A nanobody against a Bacillus RNase A-like domain

Let's begin with a leucine. It sits on a helix of our target, an RNase A-like domain-containing protein from Bacillus, and offers a hydrophobic foothold among acidic neighbours, close to a pair of strands and the loop that joins them. Our binder is a nanobody aimed at this patch. Every structure and every effect on binding here is a model's prediction, presumably a reasonable guess, and none has been measured.

Here is the target: VPGGGLGAHEARGGHLLERHVGKTDEELLQRLESDTRITGASTFTDRATAENIANNVLNNPRNQELIQNWLNNSRNNRPLALPYSGNEIIGRGIQRGSTTIEEMTNAKIILKKDANGKFILTGYPN

And here is the starting nanobody: QVQLQESGGGLEQPGGSLRLSCATSGVTGIIYSNGWYRQAPGKQRELVATFIIGGKIKYADFVEGRFTISRDNAKNTVYLQMNGLRPEDTAVYYCHALIFLRGSRKAENYWGQGTQVTVSS

The predicted pose of the binder on its target:
């Protein structure tokens, strides 16, 4: 993963590993119970999967163009969301209102920028 | 074994009040929702009010602000305060819970035995 791996991004203030990697079904439900503002809770199957997805998203040439344009726009400090679409199960989760924890093949990687450049703020299957 | 125990039903006059209680026991898992349904003779069972995971509350439209659901977590008990009772509120009231048991990815329904509420002039 560009930028020194998911651990390096987490050290800069990211939450991907803490919130969205290797969570149990019970942990997903407990998060939905405790945080009334979220619309769902999801987890990548494991760290290797999360790193593979993050690596795929950040090395995609179209995404690199979007990232460069976003970095060059000094007036836009909002997080940048980058989608991933795939055919293999990469995680699971539940949306508020659903009664079933479902397997997931898609994801989002959310970037934030600061004075030191960009980092992965968060990411999750969807 | 999950058990739901209702109490507090009875006979009231129009405009009167009742308070229903439902004590829950035997839960090993996460309660997704817990609340009240009702069924009048010849009708389908319908939602009255329920807590949903994360503390949201849902009321049926016919409640029109007359009923209030509340919870005492220390007693594992959900209450339905029924004010402004009308003859059309006459039904059996069922406690309901939707529970993810430990190890399950799908929530299952659990029902109490029901308590009769009768509103007559």
């Amino acid at each position: 993963v560009p930028g020194g791996g998911l651990g390096a991004h987490e050290a800069r203030g990211g939450h991907l590993l803490e919130r969205h990697v290797g969570k149990t079904d019970e942990e997903l439900l407990q998060r939905l119970e405790s945080d009334t503002r979220i619309t769902g809770a999801s987890t990548f199957t494991d760290r290797a999967t999360a790193e593979n997805i993050a690596n795929n998203v950040l090395n995609n040439p179209r995404n690199q163009e979007l990232i460069q344009n976003w970095l060059n726009n000094s007036r836009n400090n909002r997080p940048l969301a980058l989608p991933y679409s795939g055919n293999e199960i990469i995680g699971r989760g539940i949306q508020r209102g659903s009664t079933t924890i479902e397997e997931m093949t898609n994801a989002k990687i959310i970037l934030k920028k600061d004075a030191n450049g960009k980092f992965i703020l968060t990411g999750y299957p969807n | 074994q999950v058990q739901l125990q209702e109490s507090g039903g009875g006979l009231e006059q129009p405009g009167g009040s009742l308070r229903l209680s439902c004590a829950t026991s035997g839960v090993t898992g996460i309660i997704y929702s817990n609340g009240w349904y009702r069924q009048a003779p010849g009708k389908q069972r319908e939602l009255v009010a329920t807590f949903i995971i994360g503390g949201k509350i849902k009321y049926a439209d016919f409640v029109e602000g007359r009923f209030t659901i509340s919870r005492d977590n220390a007693k594992n008990t959900v209450y339905l305060q029924m004010n402004g009772l009308r003859p059309e509120d006459t039904a059996v009231y069922y406690c309901h819970a939707l529970i993810f048991l430990r190890g399950s990815r799908k929530a299952e329904n659990y029902w109490g035995q029901g308590t009769q509420v009768t509103v007559s002039s």

Numbering runs sequentially along each chain, with no antibody scheme. That leucine is the target's L29, and the binder's I30 in CDR1, I53 in CDR2 and F100 in CDR3 all rest against it. In each round we mutate the incumbent, the best design so far, and compare the two.

Round 1. We make Y32R, F100V and A107D, and predicted affinity decreases sharply. In the incumbent, Y32 in CDR1 hydrogen-bonds to the backbone of target G97 and S98, F100 lies against target L29, I94, T99 and I101, and A107 in CDR3 pairs backbones with target T99. The variant has no reliable pose. Valine may underfill the hydrophobic patch, or the new charges may fit badly; we cannot separate these effects.

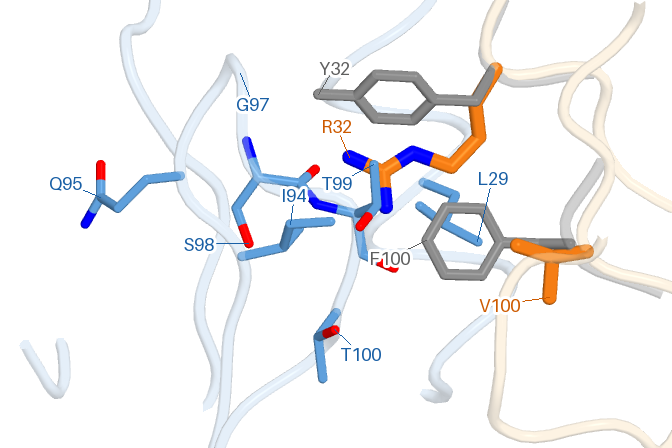
Y32R and F100V laid onto the incumbent's pose near target L29, I94, G97 and T99, with old side chains gray, new ones orange and target residues blue. Throughout, dashed lines are the polar contacts of just the one model drawn; the discussion ignores those that don't recur across predictions.

Round 2. With I30S and A107Q, predicted binding is much weaker, and the model cannot place the nanobody with confidence. Serine offers little of the nonpolar surface that I30 presents to target L29. Glutamine may also crowd the backbone pairing with target T99, so either mutation could be responsible.

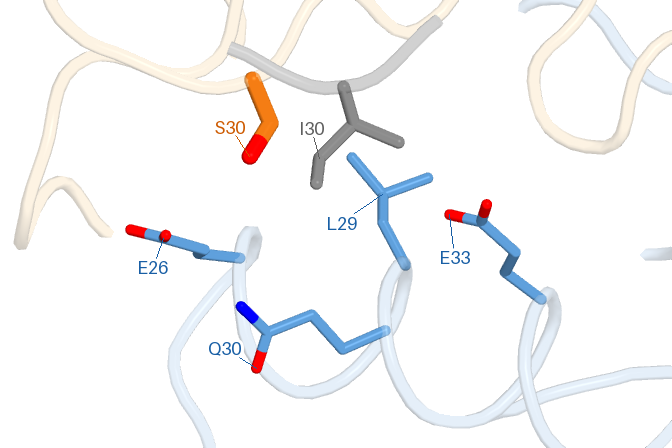
I30S beside target E26, L29, Q30 and E33.

Round 3. I53H with L98I gives a poorer predicted binder, again without a dependable pose. The incumbent's I53 leans on target L29 and E33 and hydrogen-bonds through its backbone to target R96, whereas L98 in CDR3 only grazes target T99. That makes the polar histidine ring the likelier culprit, though it is not tested alone.

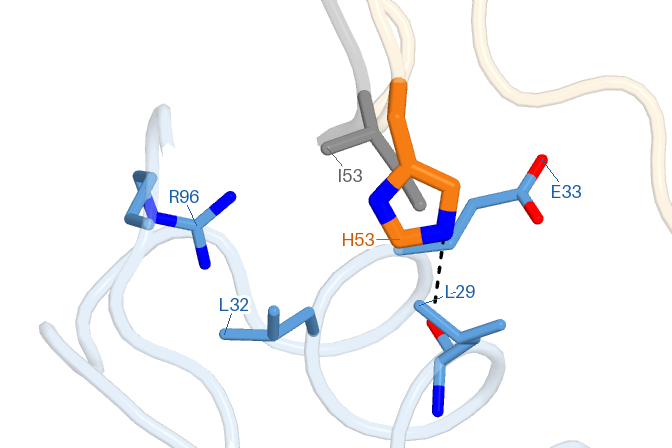
I53H beside target L29, L32, E33 and R96.

Round 4. R105D, on its own, greatly decreases predicted affinity. This CDR3 arginine forms a salt bridge with target D25, and both packs against target I101 and pairs backbones with it. With aspartate, no convincing complex emerges. You might expect an acid to suit the nearby target R92, but repulsion from D25 and the loss of a long side chain probably outweigh that.

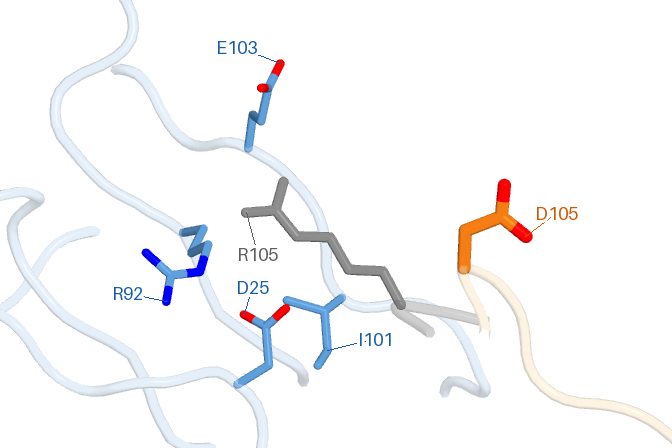
R105D laid onto the incumbent's pose, with target D25, R92, I101 and E103.

Round 5. Next come L98N and F100Y, and the result is a far poorer predicted binder whose placement is uncertain. Tyrosine keeps the ring of F100 but adds a hydroxyl, which may be unwelcome among target L29, I94 and I101. Asparagine meanwhile makes the binder's position 98 polar, and could share the blame.

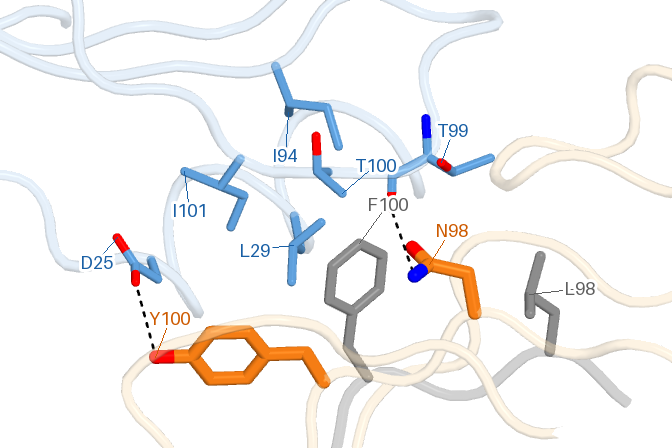
F100Y and L98N near target L29, I94, T99 and I101.

Round 6. We try I30F and R102Y. Predicted affinity increases, and this pair becomes the incumbent. F30 rests on target L29 as isoleucine did, and position 102 in CDR3 makes no lasting contact as either residue. Nearby, the binder's Y32 now packs against L29 but loses its hydrogen bond to target G97. Better coverage of the leucine may help, but the contacts do not tell us which mutation matters.

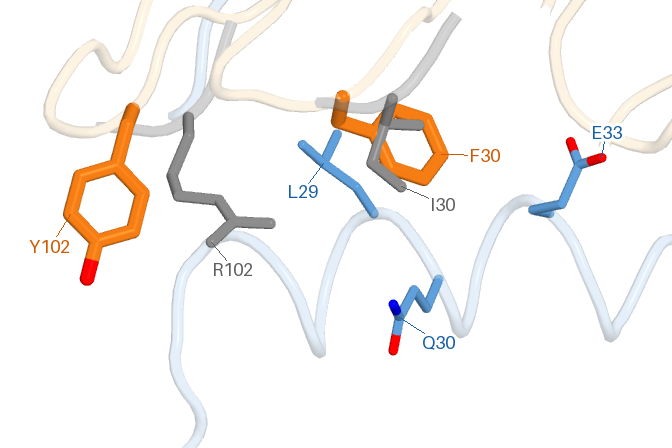
I30F and R102Y, with target L29, Q30 and E33.

Round 7. Combining I53P, F100Y and R105S makes predicted binding far weaker, with no trustworthy pose. In this incumbent, I53 packs on target L32 and E33, and R105 forms salt bridges with target D25 and E103. Serine cannot make those bridges, proline constrains the CDR2 backbone, and tyrosine again brings a hydroxyl to the hydrophobic patch. Any of these could do the damage.

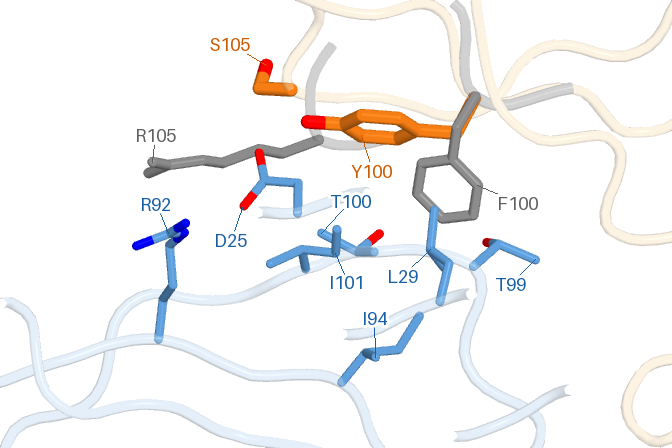
R105S and F100Y laid onto the incumbent's pose, near target D25, L29, I94 and I101.

Round 8. The single mutation I52D, in CDR2, yields a better predicted binder, and we carry it forward. Isoleucine only brushed target E33; aspartate only brushes target R96. Elsewhere, the binder's F30 gains packing on target E33, its L98 settles against target T99, and its Y32 recovers the hydrogen bond to target G97. An acid near an arginine is plausibly favorable, but we see no salt bridge here, so the benefit may be partly indirect.

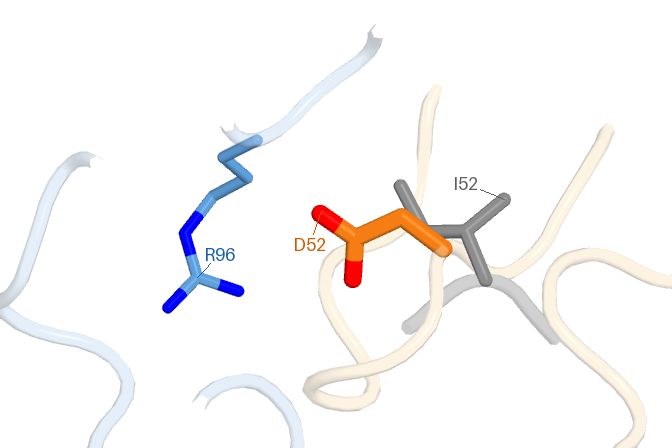
I52D beside target R96.

Round 9. With K56I, K106R and A107G, predicted affinity is essentially unchanged, so the incumbent stays. In CDR2, I56 reaches target T36, where lysine had no stable contact, and D52 forms a salt bridge with target R96. In CDR3, R106 hydrogen-bonds to target T100, which lysine merely skimmed. G107 keeps the backbone pairing with target T99 but loses alanine's packing, and F30 shifts from target E33 to E26. Gains and losses may cancel; new contacts alone do not ensure an improvement.

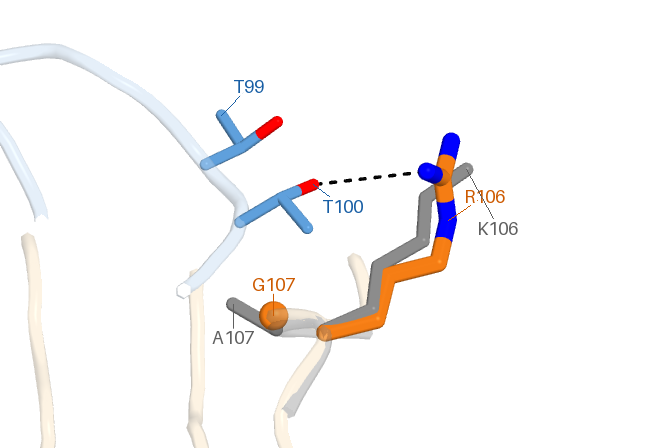
A107G and K106R beside target T99 and T100.

Round 10. Now F100W, alone: predicted binding weakens greatly. Phenylalanine fits among target L29, I94, T99 and I101, while with tryptophan the model finds no pose it trusts. Both are aromatic, so I infer that size and shape matter here, which also fits the variants carrying valine and tyrosine.

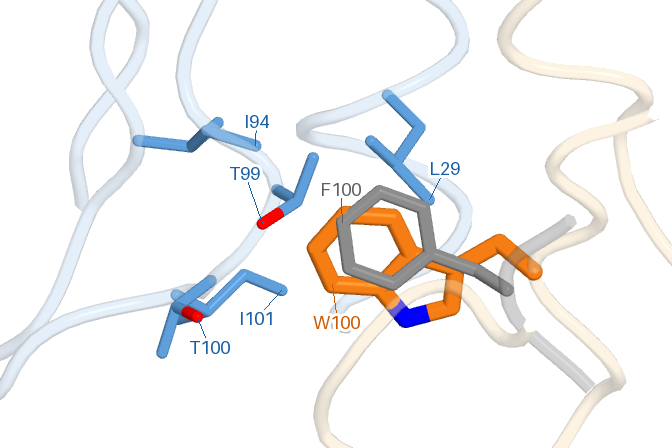
F100W among target L29, I94, T99 and I101.

Round 11. F30I and I53L together make a much poorer predicted binder, with no well-defined complex. The incumbent's F30 covers target L29, Q30 and E33, and its I53 sits against target L29, L32 and E33. Isoleucine at 30 merely restores the starting residue, so suspicion falls on I53L. Leucine is similarly hydrophobic but branches differently, which may spoil the fit against the helix.

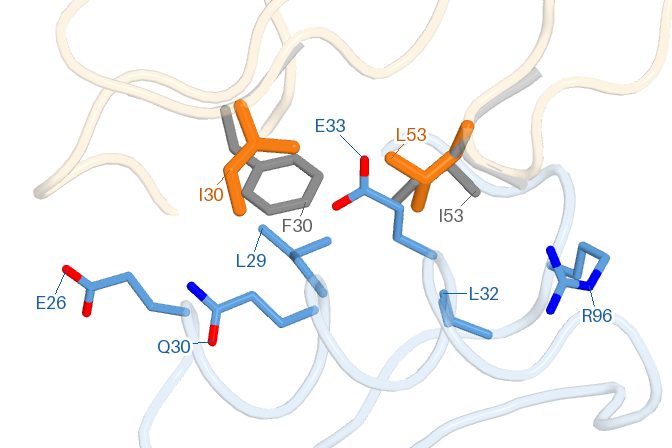
I53L and F30I near target L29, Q30, L32 and E33.

Round 12. We make F30I, K56I and L101P; predicted binding is stronger, and we have a new incumbent. I30 packs on target E26 and L29, giving up phenylalanine's contacts with Q30 and E33. I56 lies against target T36 and R96, where lysine made no steady contact, and D52 forms its salt bridge with R96. Position 101 in CDR3 stays off the target, though proline may stiffen the loop. No mutation earns sole credit, but seeing I30 tolerated here strengthens the case against I53L.

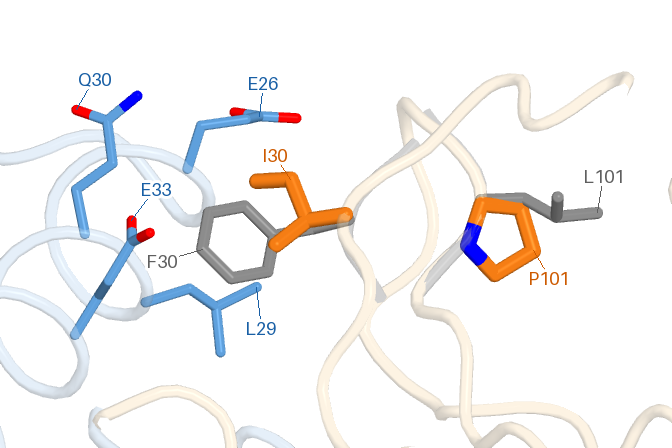
F30I and L101P, with target E26, L29, Q30 and E33.

Round 13. I53H, L98Y and Y102N bring a large decrease in predicted affinity and leave the pose unresolved. Histidine again replaces the isoleucine that fits against target L29, L32 and E33. Tyrosine may also be too bulky where L98 now packs on target T99, while Y102 had only a glancing contact with target E26 to lose. The causes remain entangled.

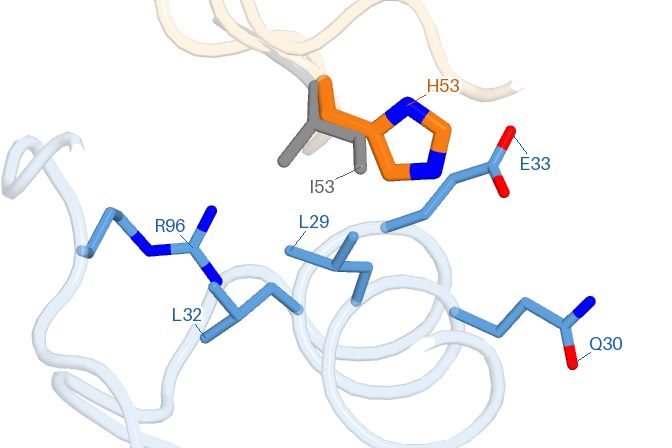
I53H laid onto the incumbent's pose, beside target L29, L32, E33 and R96.

Round 14. We repeat R105D in the present incumbent, and predicted binding is much weaker. The arginine still bridges to target D25 and lies along target I101, and the aspartate variant again cannot be placed reliably. The changes elsewhere evidently do not compensate for putting a short acid opposite D25.

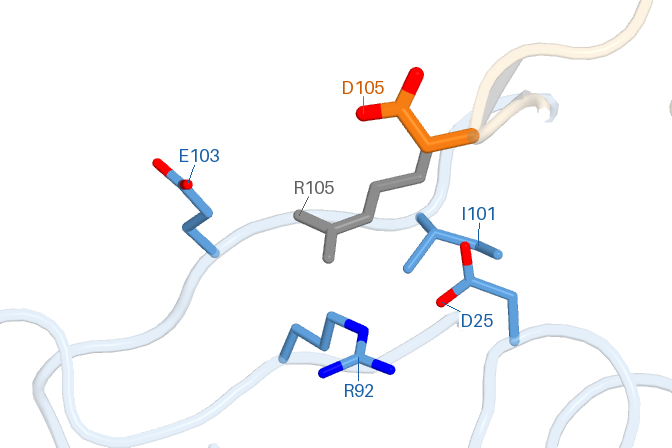
R105D with target D25, R92, I101 and E103.

Round 15. G54Y, a single mutation in CDR2, produces a far poorer predicted binder. The glycine only lightly touches target L32, E33, T36 and R96, so you might see a gap to fill. Yet tyrosine leaves no credible pose. Perhaps there is no room for a ring, or the loop needs a backbone shape that glycine adopts easily.

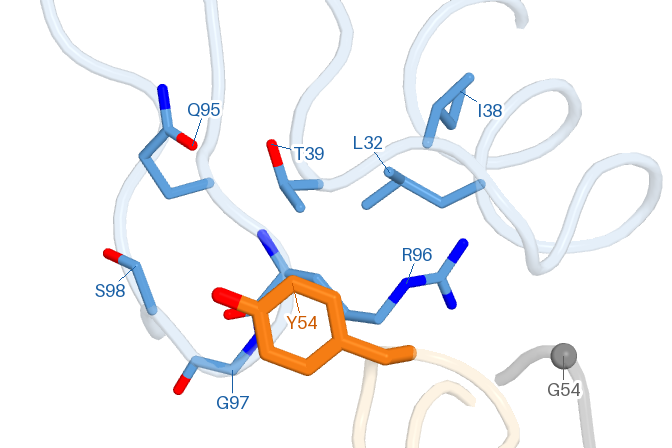
G54Y laid onto the incumbent's pose, near target L32, Q95, R96 and G97.

Round 16. With Y32G, G54N and Y102W, predicted affinity falls steeply, and the binding position is uncertain. By now the binder's Y32 packs on target L29, I94 and S98 and hydrogen-bonds to the backbone of target Q95, G97 and S98. Glycine removes that whole side chain, a plausible cause, although asparagine may crowd position 54 and tryptophan's effect is unknown.

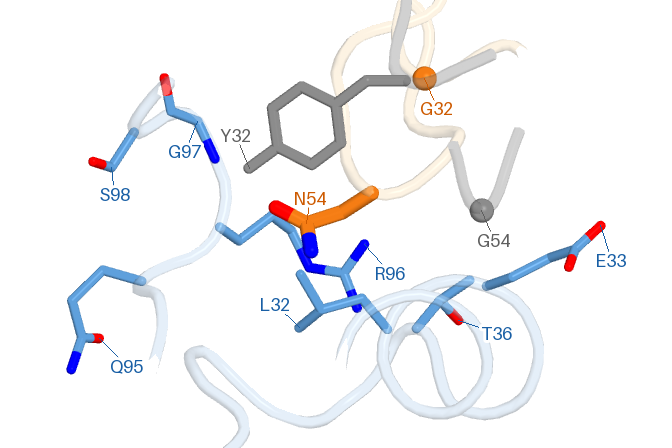
Y32G and G54N laid onto the incumbent's pose, near target L32, R96, G97 and S98.

Round 17. Y32L, Y102G and R105S leave predicted binding far weaker, without a secure pose. Leucine keeps some hydrophobic bulk but lacks the hydroxyl that Y32 can offer the target's loop backbone. Serine gives up the salt bridge to target D25, and glycine may loosen CDR3. Again, we cannot apportion the loss.

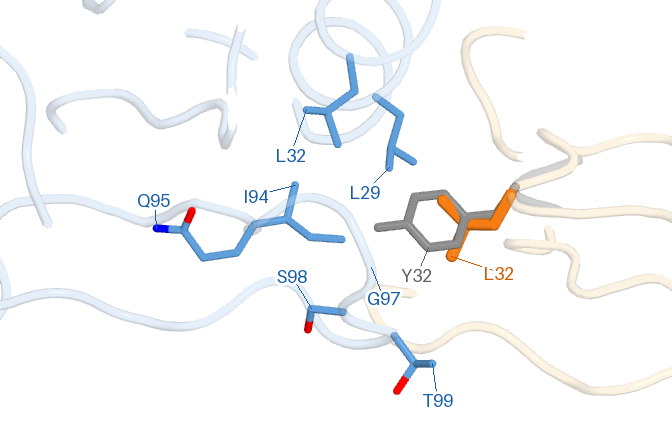
Y32L near target L29, I94, Q95, G97 and S98.

So the best design overall comes from round 12. It carries I52D, K56I, L101P and R102Y, with position 30 back at isoleucine. Its modelled interface is confident, and it is a far better predicted binder than the start.

Here is its sequence: QVQLQESGGGLEQPGGSLRLSCATSGVTGIIYSNGWYRQAPGKQRELVATFDIGGIIKYADFVEGRFTISRDNAKNTVYLQMNGLRPEDTAVYYCHALIFPYGSRKAENYWGQGTQVTVSS

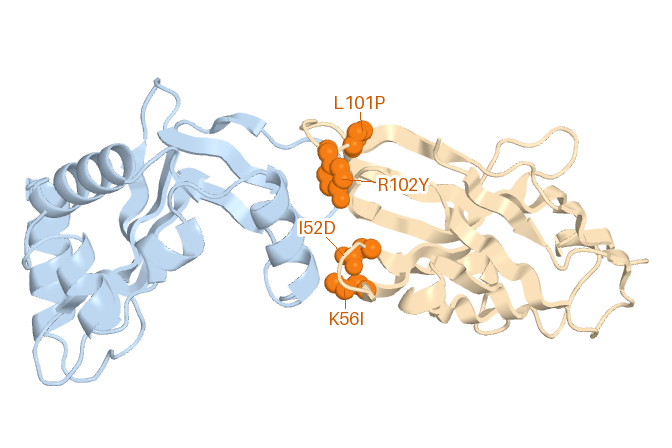
The final complex, with the target pale blue, the binder pale orange and side chains that differ from the start as orange spheres.

What, then, does this target want? The predictions favor a closely fitted hydrophobic surface around its L29: on the binder, phenylalanine at 100, isoleucine at 53, and isoleucine or phenylalanine at 30. They favor tyrosine at 32, which both packs and hydrogen-bonds to the target's loop, and arginine at 105, facing target D25. Around target R96 they favor aspartate at 52 and, less certainly, isoleucine at 56. Leucine at 98 and a small residue at 107 appear to suit target T99, while the binder's P101 and Y102 have no clear role in contact.

The clearest things to avoid, each tested alone, are an acid at 105, tryptophan at 100 and tyrosine in place of G54. Replacing Y32 or I53 also looks risky, though that evidence comes from combined mutations. In these predictions, the room for improvement lies around the edge of the interface, with its core left intact.